Side-chain replacements in an antibody Fv against PilZ

An arginine projects from a helix of the target, the pilus assembly protein PilZ from Desulfuromonadia, and meets both chains of the starting antibody Fv. Around it lies a surface of helices, loops and a short stretch of strand, mixing hydrophobic and polar side chains.

Target sequence: MEIMEQRRFRRVSFVTESFIAAGNQRLKATLEDLSLRGALLTLAEEPPFAPGDSCSVSIALANSNIVLEFEAEVAHLRGMQVGVKIVRIDLDSMTHLRSIIEFNSAEPDEVRKELSFL

Starting Fv: VH: EVQLVESGGGLVQPGGSLRLSCAASGFTIRNKAMNWVRQAPGKGLEWVGEILNTGPIQTTHYAESVKGRFTISRDDSKNSLYLQMNSLKTEDTAVYYCARLGVSSYDSSGEFIGKPPWGQGTTVTVSS VL: DIVMTQTPLSLSVTPGQPASISCKSSQSLTLFENGTGLNWVLQKPGQSPQRLIYEASNRDSGVPDRFSGSGSGTDFTLKISRVEAEDVGVYYCMQILLNPTFGQGTKLEIK

Modelled complex:
Amino acid sequence: MEIMEQRRFRRVSFVTESFIAAGNQRLKATLEDLSLRGALLTLAEEPPFAPGDSCSVSIALANSNIVLEFEAEVAHLRGMQVGVKIVRIDLDSMTHLRSIIEFNSAEPDEVRKELSFL
Amino acid sequence: EVQLVESGGGLVQPGGSLRLSCAASGFTIRNKAMNWVRQAPGKGLEWVGEILNTGPIQTTHYAESVKGRFTISRDDSKNSLYLQMNSLKTEDTAVYYCARLGVSSYDSSGEFIGKPPWGQGTTVTVSS
Amino acid sequence: DIVMTQTPLSLSVTPGQPASISCKSSQSLTLFENGTGLNWVLQKPGQSPQRLIYEASNRDSGVPDRFSGSGSGTDFTLKISRVEAEDVGVYYCMQILLNPTFGQGTKLEIK
Repeated sequence: MEIMEQRRFRRVSFVTESFIAAGNQRLKATLEDLSLRGALLTLAEEPPFAPGDSCSVSIALANSNIVLEFEAEVAHLRGMQVGVKIVRIDLDSMTHLRSIIEFNSAEPDEVRKELSFL
Repeated sequence: EVQLVESGGGLVQPGGSLRLSCAASGFTIRNKAMNWVRQAPGKGLEWVGEILNTGPIQTTHYAESVKGRFTISRDDSKNSLYLQMNSLKTEDTAVYYCARLGVSSYDSSGEFIGKPPWGQGTTVTVSS
Repeated sequence: DIVMTQTPLSLSVTPGQPASISCKSSQSLTLFENGTGLNWVLQKPGQSPQRLIYEASNRDSGVPDRFSGSGSGTDFTLKISRVEAEDVGVYYCMQILLNPTFGQGTKLEIK
């Protein structure tokens, strides 16, 4: 299951401003990479999270009013980095997420096939 | 208030070209997926293609029946959408609509704009 | 492409009686078990299409509560509890998960 999940979802480098929120905390982060299933974020200080924590992520797109939003679960931590797994995303945000992955992928048609594994 | 208006339809011979325009008012098309949908006489709705801007990223997708022949473009400064149709075939005869097909009832500034609009359509006839 | 199959293709209903339209997709339209890429669209005679229901079950503003949508995954239903004369037209299910595709349409007429 986990091996299949890793193989199914291409990760692309996509560096932009983002935020991660859990409980009453909202922390600025830098998005590092992205897939249809997850994201890697870097915080300015050691993350106050644990694997399994619920969080929300928002990604601000430069020079636009677009904010991609999703609910996620913390999957892993390493230093200042937080890996999250997407658990809920609205369709408009998914459309933008797909566009980002396609644009940054060598095989955009294969990215669209990944929707069947979600 | 929220409105899409198509224009540029007409009669054209097979193999010809035609360019459709769609002007939006009452909302901004910036950062929204905009679509062309067509309806052949007496037939159902058929999606033609989409264009989406995600910040600096632009992606387009097309129905297989029109891929390679049709090109969607947009001019966000004119709040307008375009469909360039080349190598037209008789089966391209239809009413062409521009539309928002997403779920969001909000514009790019977060204001409520109601259900996503469809235009009134422009007729393209491809005939000898 | 995701294939959308509607049944019936034509429906003739006595005013005041219920109507039900089925829509099936060739793959699940539900993302992460809570986002559903299924809309219902009505095209009244001589008019452009207009959305009635989004995300399977949410009525758009101004849509009477006699219209209800339900379903998830691949199976969806639009119900009209009491058909009225203004309900005539062609009803389409439409998916927006991927490249949008439409069902064949269901023409609703008054008997």

Every structure and every change in binding described here comes from computation, and none from measurement. Antibody residues are marked HC for the heavy chain or LC for the light chain, and unmarked residues belong to the target. Numbering runs sequentially along each chain, which makes the arginine R98. Each variant is built on the current lead, initially the starting Fv, and compared with it.

1. The replacement LC N99Q, in CDR-L3, reduces predicted binding. The original asparagine forms a hydrogen bond with target R112. Glutamine offers the same amide on a longer, more flexible side chain, so the result suggests that reach matters as well as chemistry. The variant cannot be placed reliably on the target, however, and the fate of that bond is unknown.

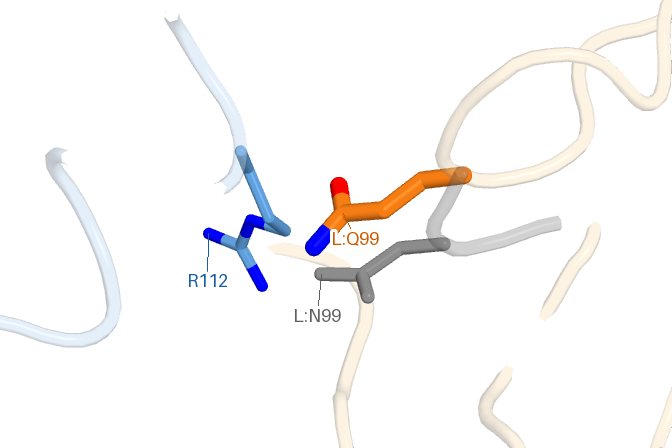
LC N99Q is shown beside target R112, with the old side chain in gray, the new one in orange and the target in blue. Only one of the repeated predictions is pictured each time, with dashes for its possible hydrogen bonds; only those that persist from model to model count as bonds in the text.

2. With HC I57V, in CDR-H2, predicted binding is greatly reduced. The isoleucine rests against I100 and F103, a hydrophobic patch on a target helix. Valine keeps the branching but is a carbon smaller, and it may fill the space less well. No dependable model of the new contacts is available to check this.

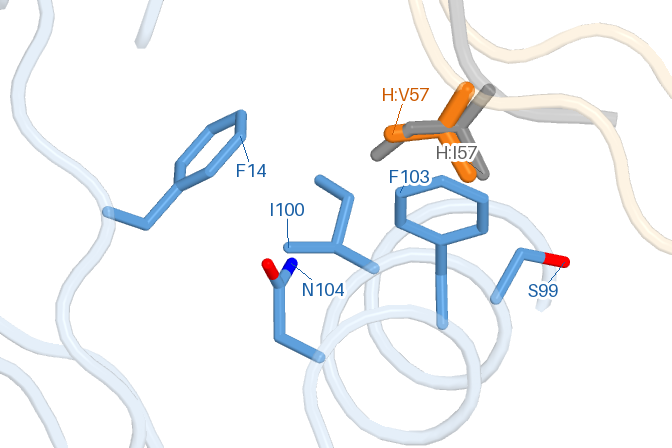
HC I57V is shown with target F14, S99, I100, F103 and N104.

3. LC L98Y, in CDR-L3, also sharply reduces predicted binding. The leucine lies against target L115 and R112, whose long side chain offers a nonpolar stretch below its charged tip. A larger, rigid ring may not fit where the leucine does, although the variant's position on the target is too uncertain to show a clash.

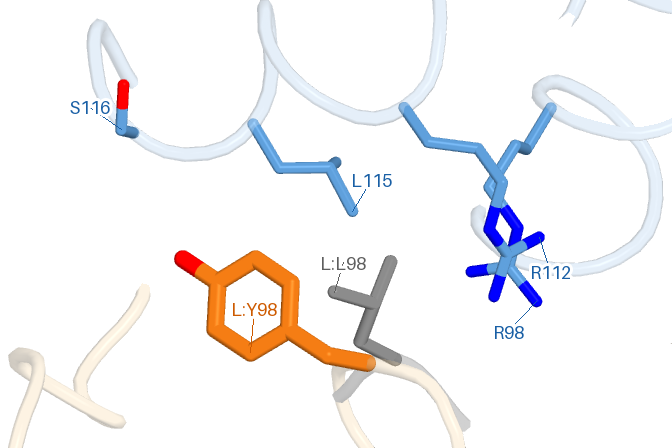
LC L98Y, laid onto the current lead's pose, is shown with target R98, R112, L115 and S116.

4. Predicted binding is greatly reduced by HC G55N, in CDR-H2. The glycine only grazes target loop residues L61, A62, S64 and I66, and the asparagine variant yields no trustworthy arrangement of the complex. Glycine can be useful without making much contact: here it may permit a close approach or a particular backbone turn. The starting Fv remains the current lead.

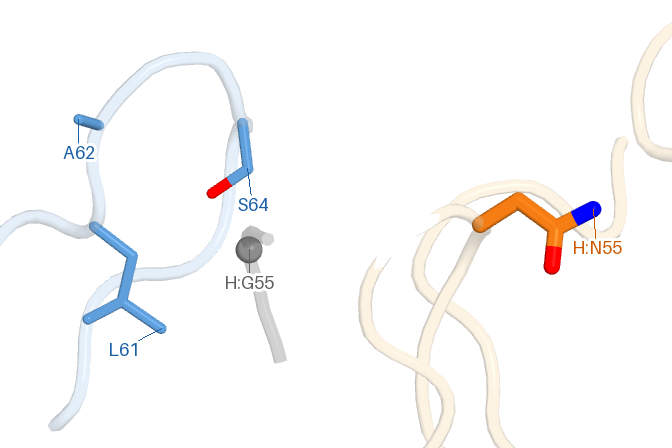
HC G55N, superimposed on the current lead's pose, is shown with target L61, A62 and S64.

5. LC G35L, in CDR-L1, greatly improves predicted binding. The glycine has no lasting contact with the target, whereas leucine settles against D90, L91 and M94. The likely benefit is burial of the hydrophobic L91 and M94 side chains. Elsewhere, HC N31 shifts from I66 to V67, HC T54 leaves L61 and HC V103 leaves L91. This variant becomes the current lead.

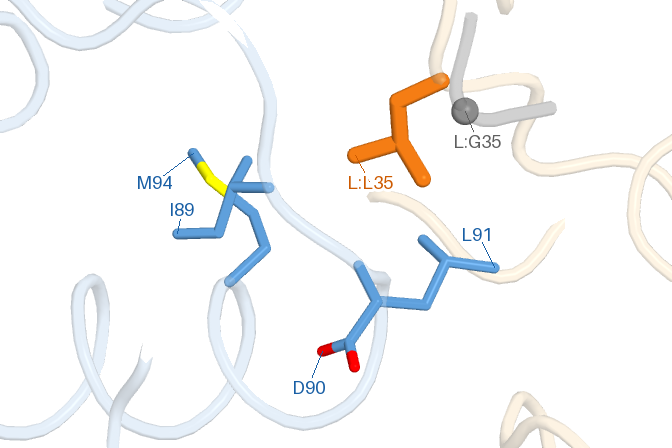
LC G35L is shown with target I89, D90, L91 and M94.

6. At the same position, LC L35Y leaves predicted binding much reduced. Tyrosine retains L91 and M94 but trades D90 for I89. New hydrogen bonds link LC E33 and LC N34 to the target backbone, while HC N31 loses a backbone hydrogen bond to H96 and HC I57 loses contact with F14. The bulky ring may alter how the whole Fv sits, at a cost the added bonds do not repay. Leucine stays.

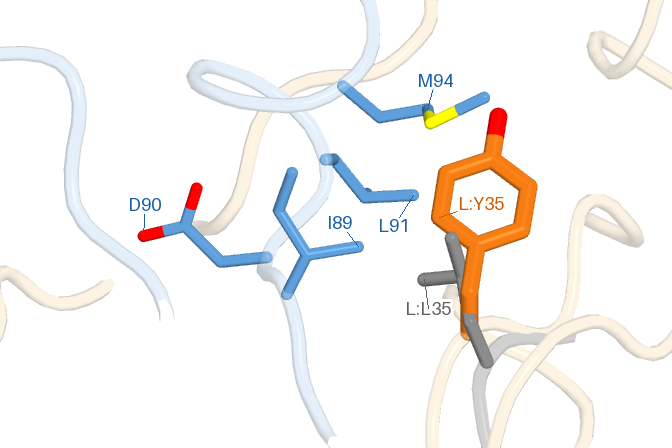
LC L35Y is shown with target I89, D90, L91 and M94.

7. Predicted binding is reduced with LC L97D, in CDR-L3. Both leucine and aspartate make a backbone hydrogen bond to target R98. Elsewhere, HC N31 moves from V67 to I66, and LC N34 gains a hydrogen bond to the I89 backbone. These contacts do not explain the loss. One possibility is that the new carboxylate gives up surrounding water without gaining a salt bridge. The current lead is kept.

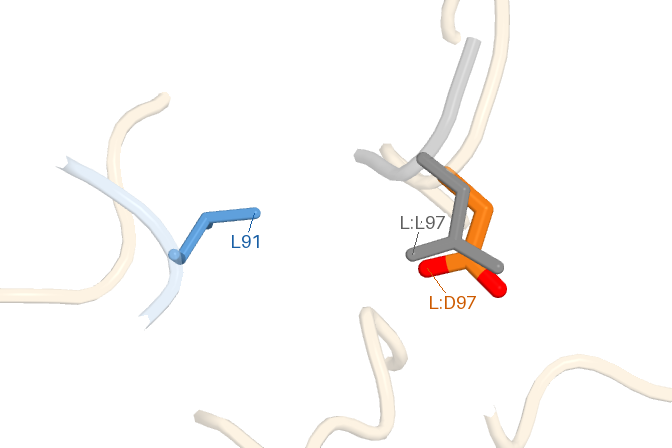
LC L97D is shown near target L91.

8. Together, HC A33L in CDR-H1 and HC V103G in CDR-H3 improve predicted binding. Leucine presses against target T95, which alanine only brushes, while glycine gives up most of the valine's contact with D92. HC N31 returns from V67 to I66, HC T54 regains L61 and HC I57 loses F14. Better coverage of T95 could help, as could removing a nonpolar group from beside an acidic residue, but neither replacement is tested alone. Both pass into the current lead.

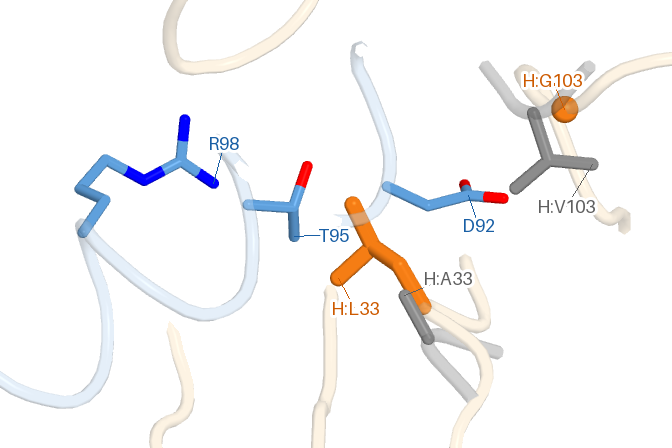
HC A33L and HC V103G are shown with target D92, T95 and R98.

9. HC L52S, in CDR-H2, reduces predicted binding. Leucine covers T95 and H96 on the target helix, whereas the small, polar serine merely skims T95 and S99. The backbone hydrogen bond from HC N31 to H96 also disappears, among other shifts. Even polar residues such as threonine and histidine have surfaces that a nonpolar side chain can cover, which probably explains the preference for leucine. The replacement is dropped.

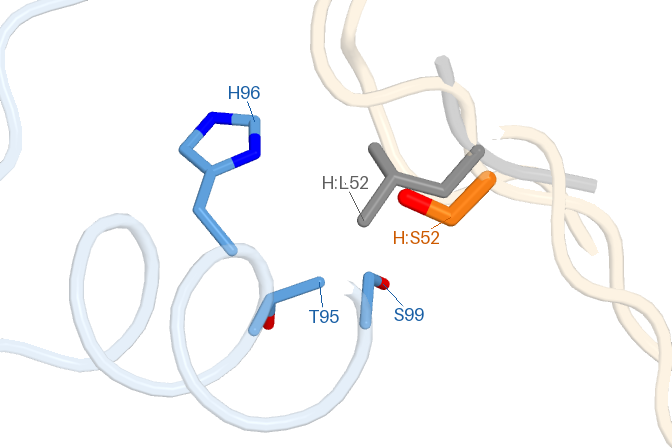
HC L52S is shown with target T95, H96 and S99.

10. With LC F32V, in CDR-L1, predicted binding is reduced. The phenylalanine nestles among target R37, I86, V87, I89, M94 and L118, and its backbone forms a hydrogen bond with that of L118. Valine keeps only V87. Neighboring LC E33 gains packing and a backbone hydrogen bond at V87, but this apparently cannot make up for vacating a largely hydrophobic pocket. Phenylalanine is retained.

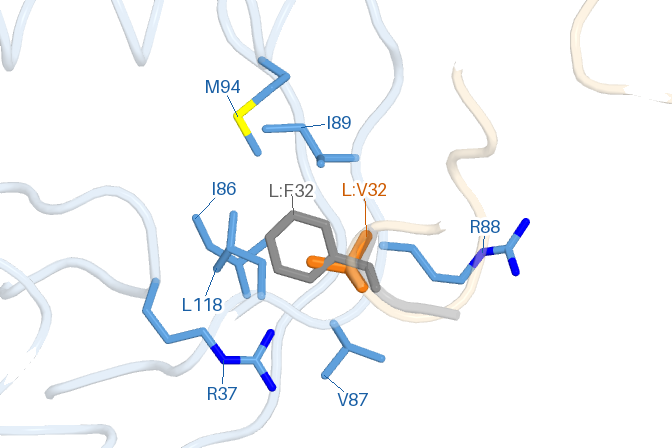
LC F32V is shown among target R37, I86, V87, R88, I89, M94 and L118.

11. LC L35F, also in CDR-L1, reduces predicted binding. Where leucine contacts target D90, L91 and M94, phenylalanine holds only L91, and LC F32 loses R37 as well. Since both aromatic replacements fall short of leucine, the tyrosine hydroxyl is unlikely to be the whole problem in variant 6. This spot seems to suit a branched aliphatic shape better than a flat ring, and the current lead stands.

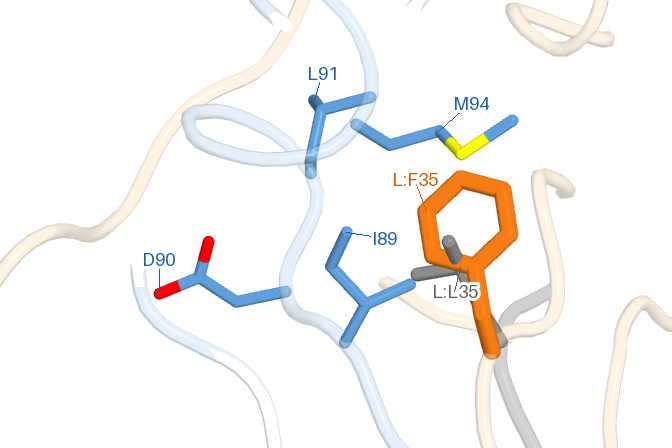
LC L35F is shown with target I89, D90, L91 and M94.

12. Predicted binding is improved by LC G37M, in CDR-L1. The glycine makes no consistent target contact, and methionine reaches L91 only lightly. Meanwhile, LC L97 gains contact with L115 and HC T54 loses L61. So faint a direct contact hardly explains the gain, and the methionine may instead support the neighboring loops. It is carried into the current lead.

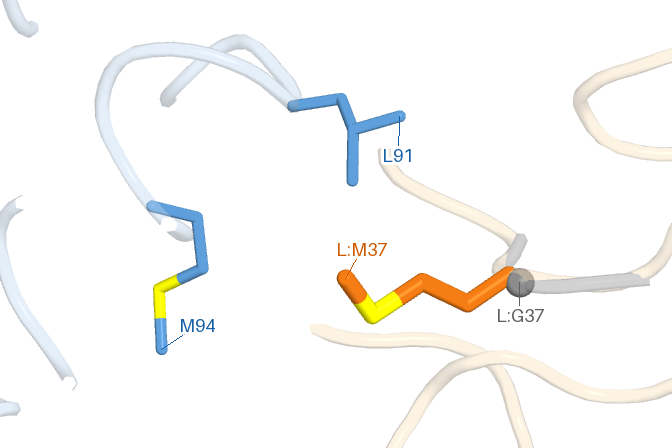
LC G37M is shown with target L91 and M94.

13. The replacement HC E50Y, in CDR-H2, reduces predicted binding. Glutamate forms a salt bridge with target R98, while the uncharged tyrosine makes only glancing contact with R98 and R112. The hydrogen bond from HC T59 to S99 is also lost. Depriving the arginine of its charged partner is the simplest explanation, and glutamate stays.

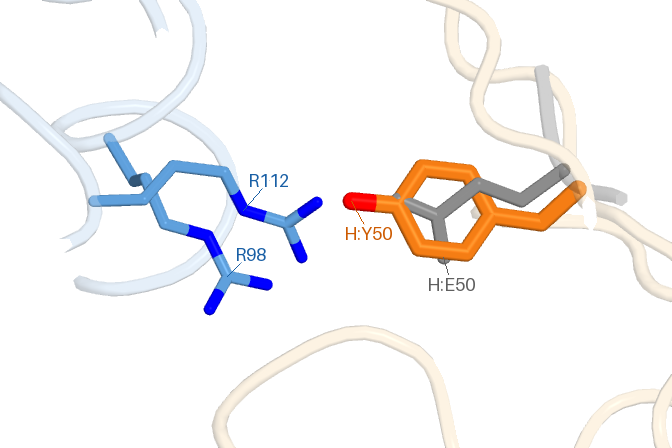
HC E50Y is shown with target R98 and R112.

14. Combining HC T54I and HC I57S in CDR-H2 greatly reduces predicted binding. At HC 54, isoleucine keeps contact with target I66 and H96 and trades I100 for L61, but it cannot make the threonine's hydrogen bond to H96. At HC 57, serine keeps F103 and loses I100. HC L52 also slips off H96. Uncovering I100 is a plausible cause, consistent with the cost of shortening HC I57 in variant 2, but the effects of the two replacements cannot be separated. Neither is kept.

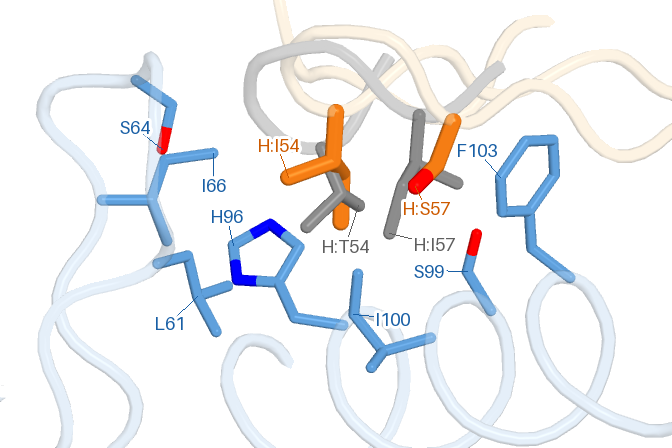
HC T54I and HC I57S are shown with target residues including L61, I66, H96, I100 and F103.

The best design overall is variant 12, which carries HC A33L, HC V103G, LC G35L and LC G37M. Its predicted binding is greatly improved over the start, and its interface is modeled with confidence.

Final Fv: VH: EVQLVESGGGLVQPGGSLRLSCAASGFTIRNKLMNWVRQAPGKGLEWVGEILNTGPIQTTHYAESVKGRFTISRDDSKNSLYLQMNSLKTEDTAVYYCARLGGSSYDSSGEFIGKPPWGQGTTVTVSS VL: DIVMTQTPLSLSVTPGQPASISCKSSQSLTLFENLTMLNWVLQKPGQSPQRLIYEASNRDSGVPDRFSGSGSGTDFTLKISRVEAEDVGVYYCMQILLNPTFGQGTKLEIK

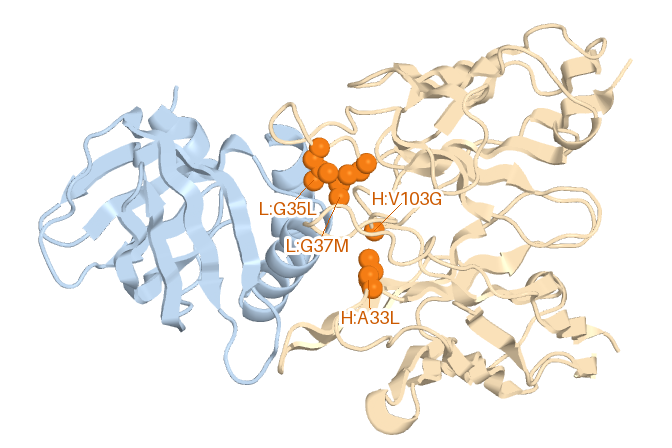
The final complex is shown with the target in pale blue, the Fv in pale orange and the side chains that differ from the start as orange spheres.

Against this target, the predictions favor closely fitted hydrophobic side chains around a few polar anchors. On the light chain, they favor an aromatic ring at LC 32 for the pocket around I86, V87, I89 and L118, leucine at LC 35 against L91 and M94, and leucine at LC 98 against R112 and L115. Methionine is preferred to glycine at LC 37, perhaps for indirect reasons. On the heavy chain, they favor leucine at HC 52 over T95 and H96, and isoleucine at HC 57 over I100 and F103. Leucine at HC 33 and glycine at HC 103 are supported only as a pair.

The favored polar anchors are glutamate at HC 50 for R98 and asparagine at LC 99 for R112. Threonine at HC 54 adds a modeled hydrogen bond to H96, though its contribution is not isolated. The predictions argue against aromatic rings at LC 35, LC 98 and HC 50, smaller side chains at LC 32, HC 52 and HC 57, a longer amide at LC 99, aspartate at LC 97, and asparagine in place of the glycine at HC 55.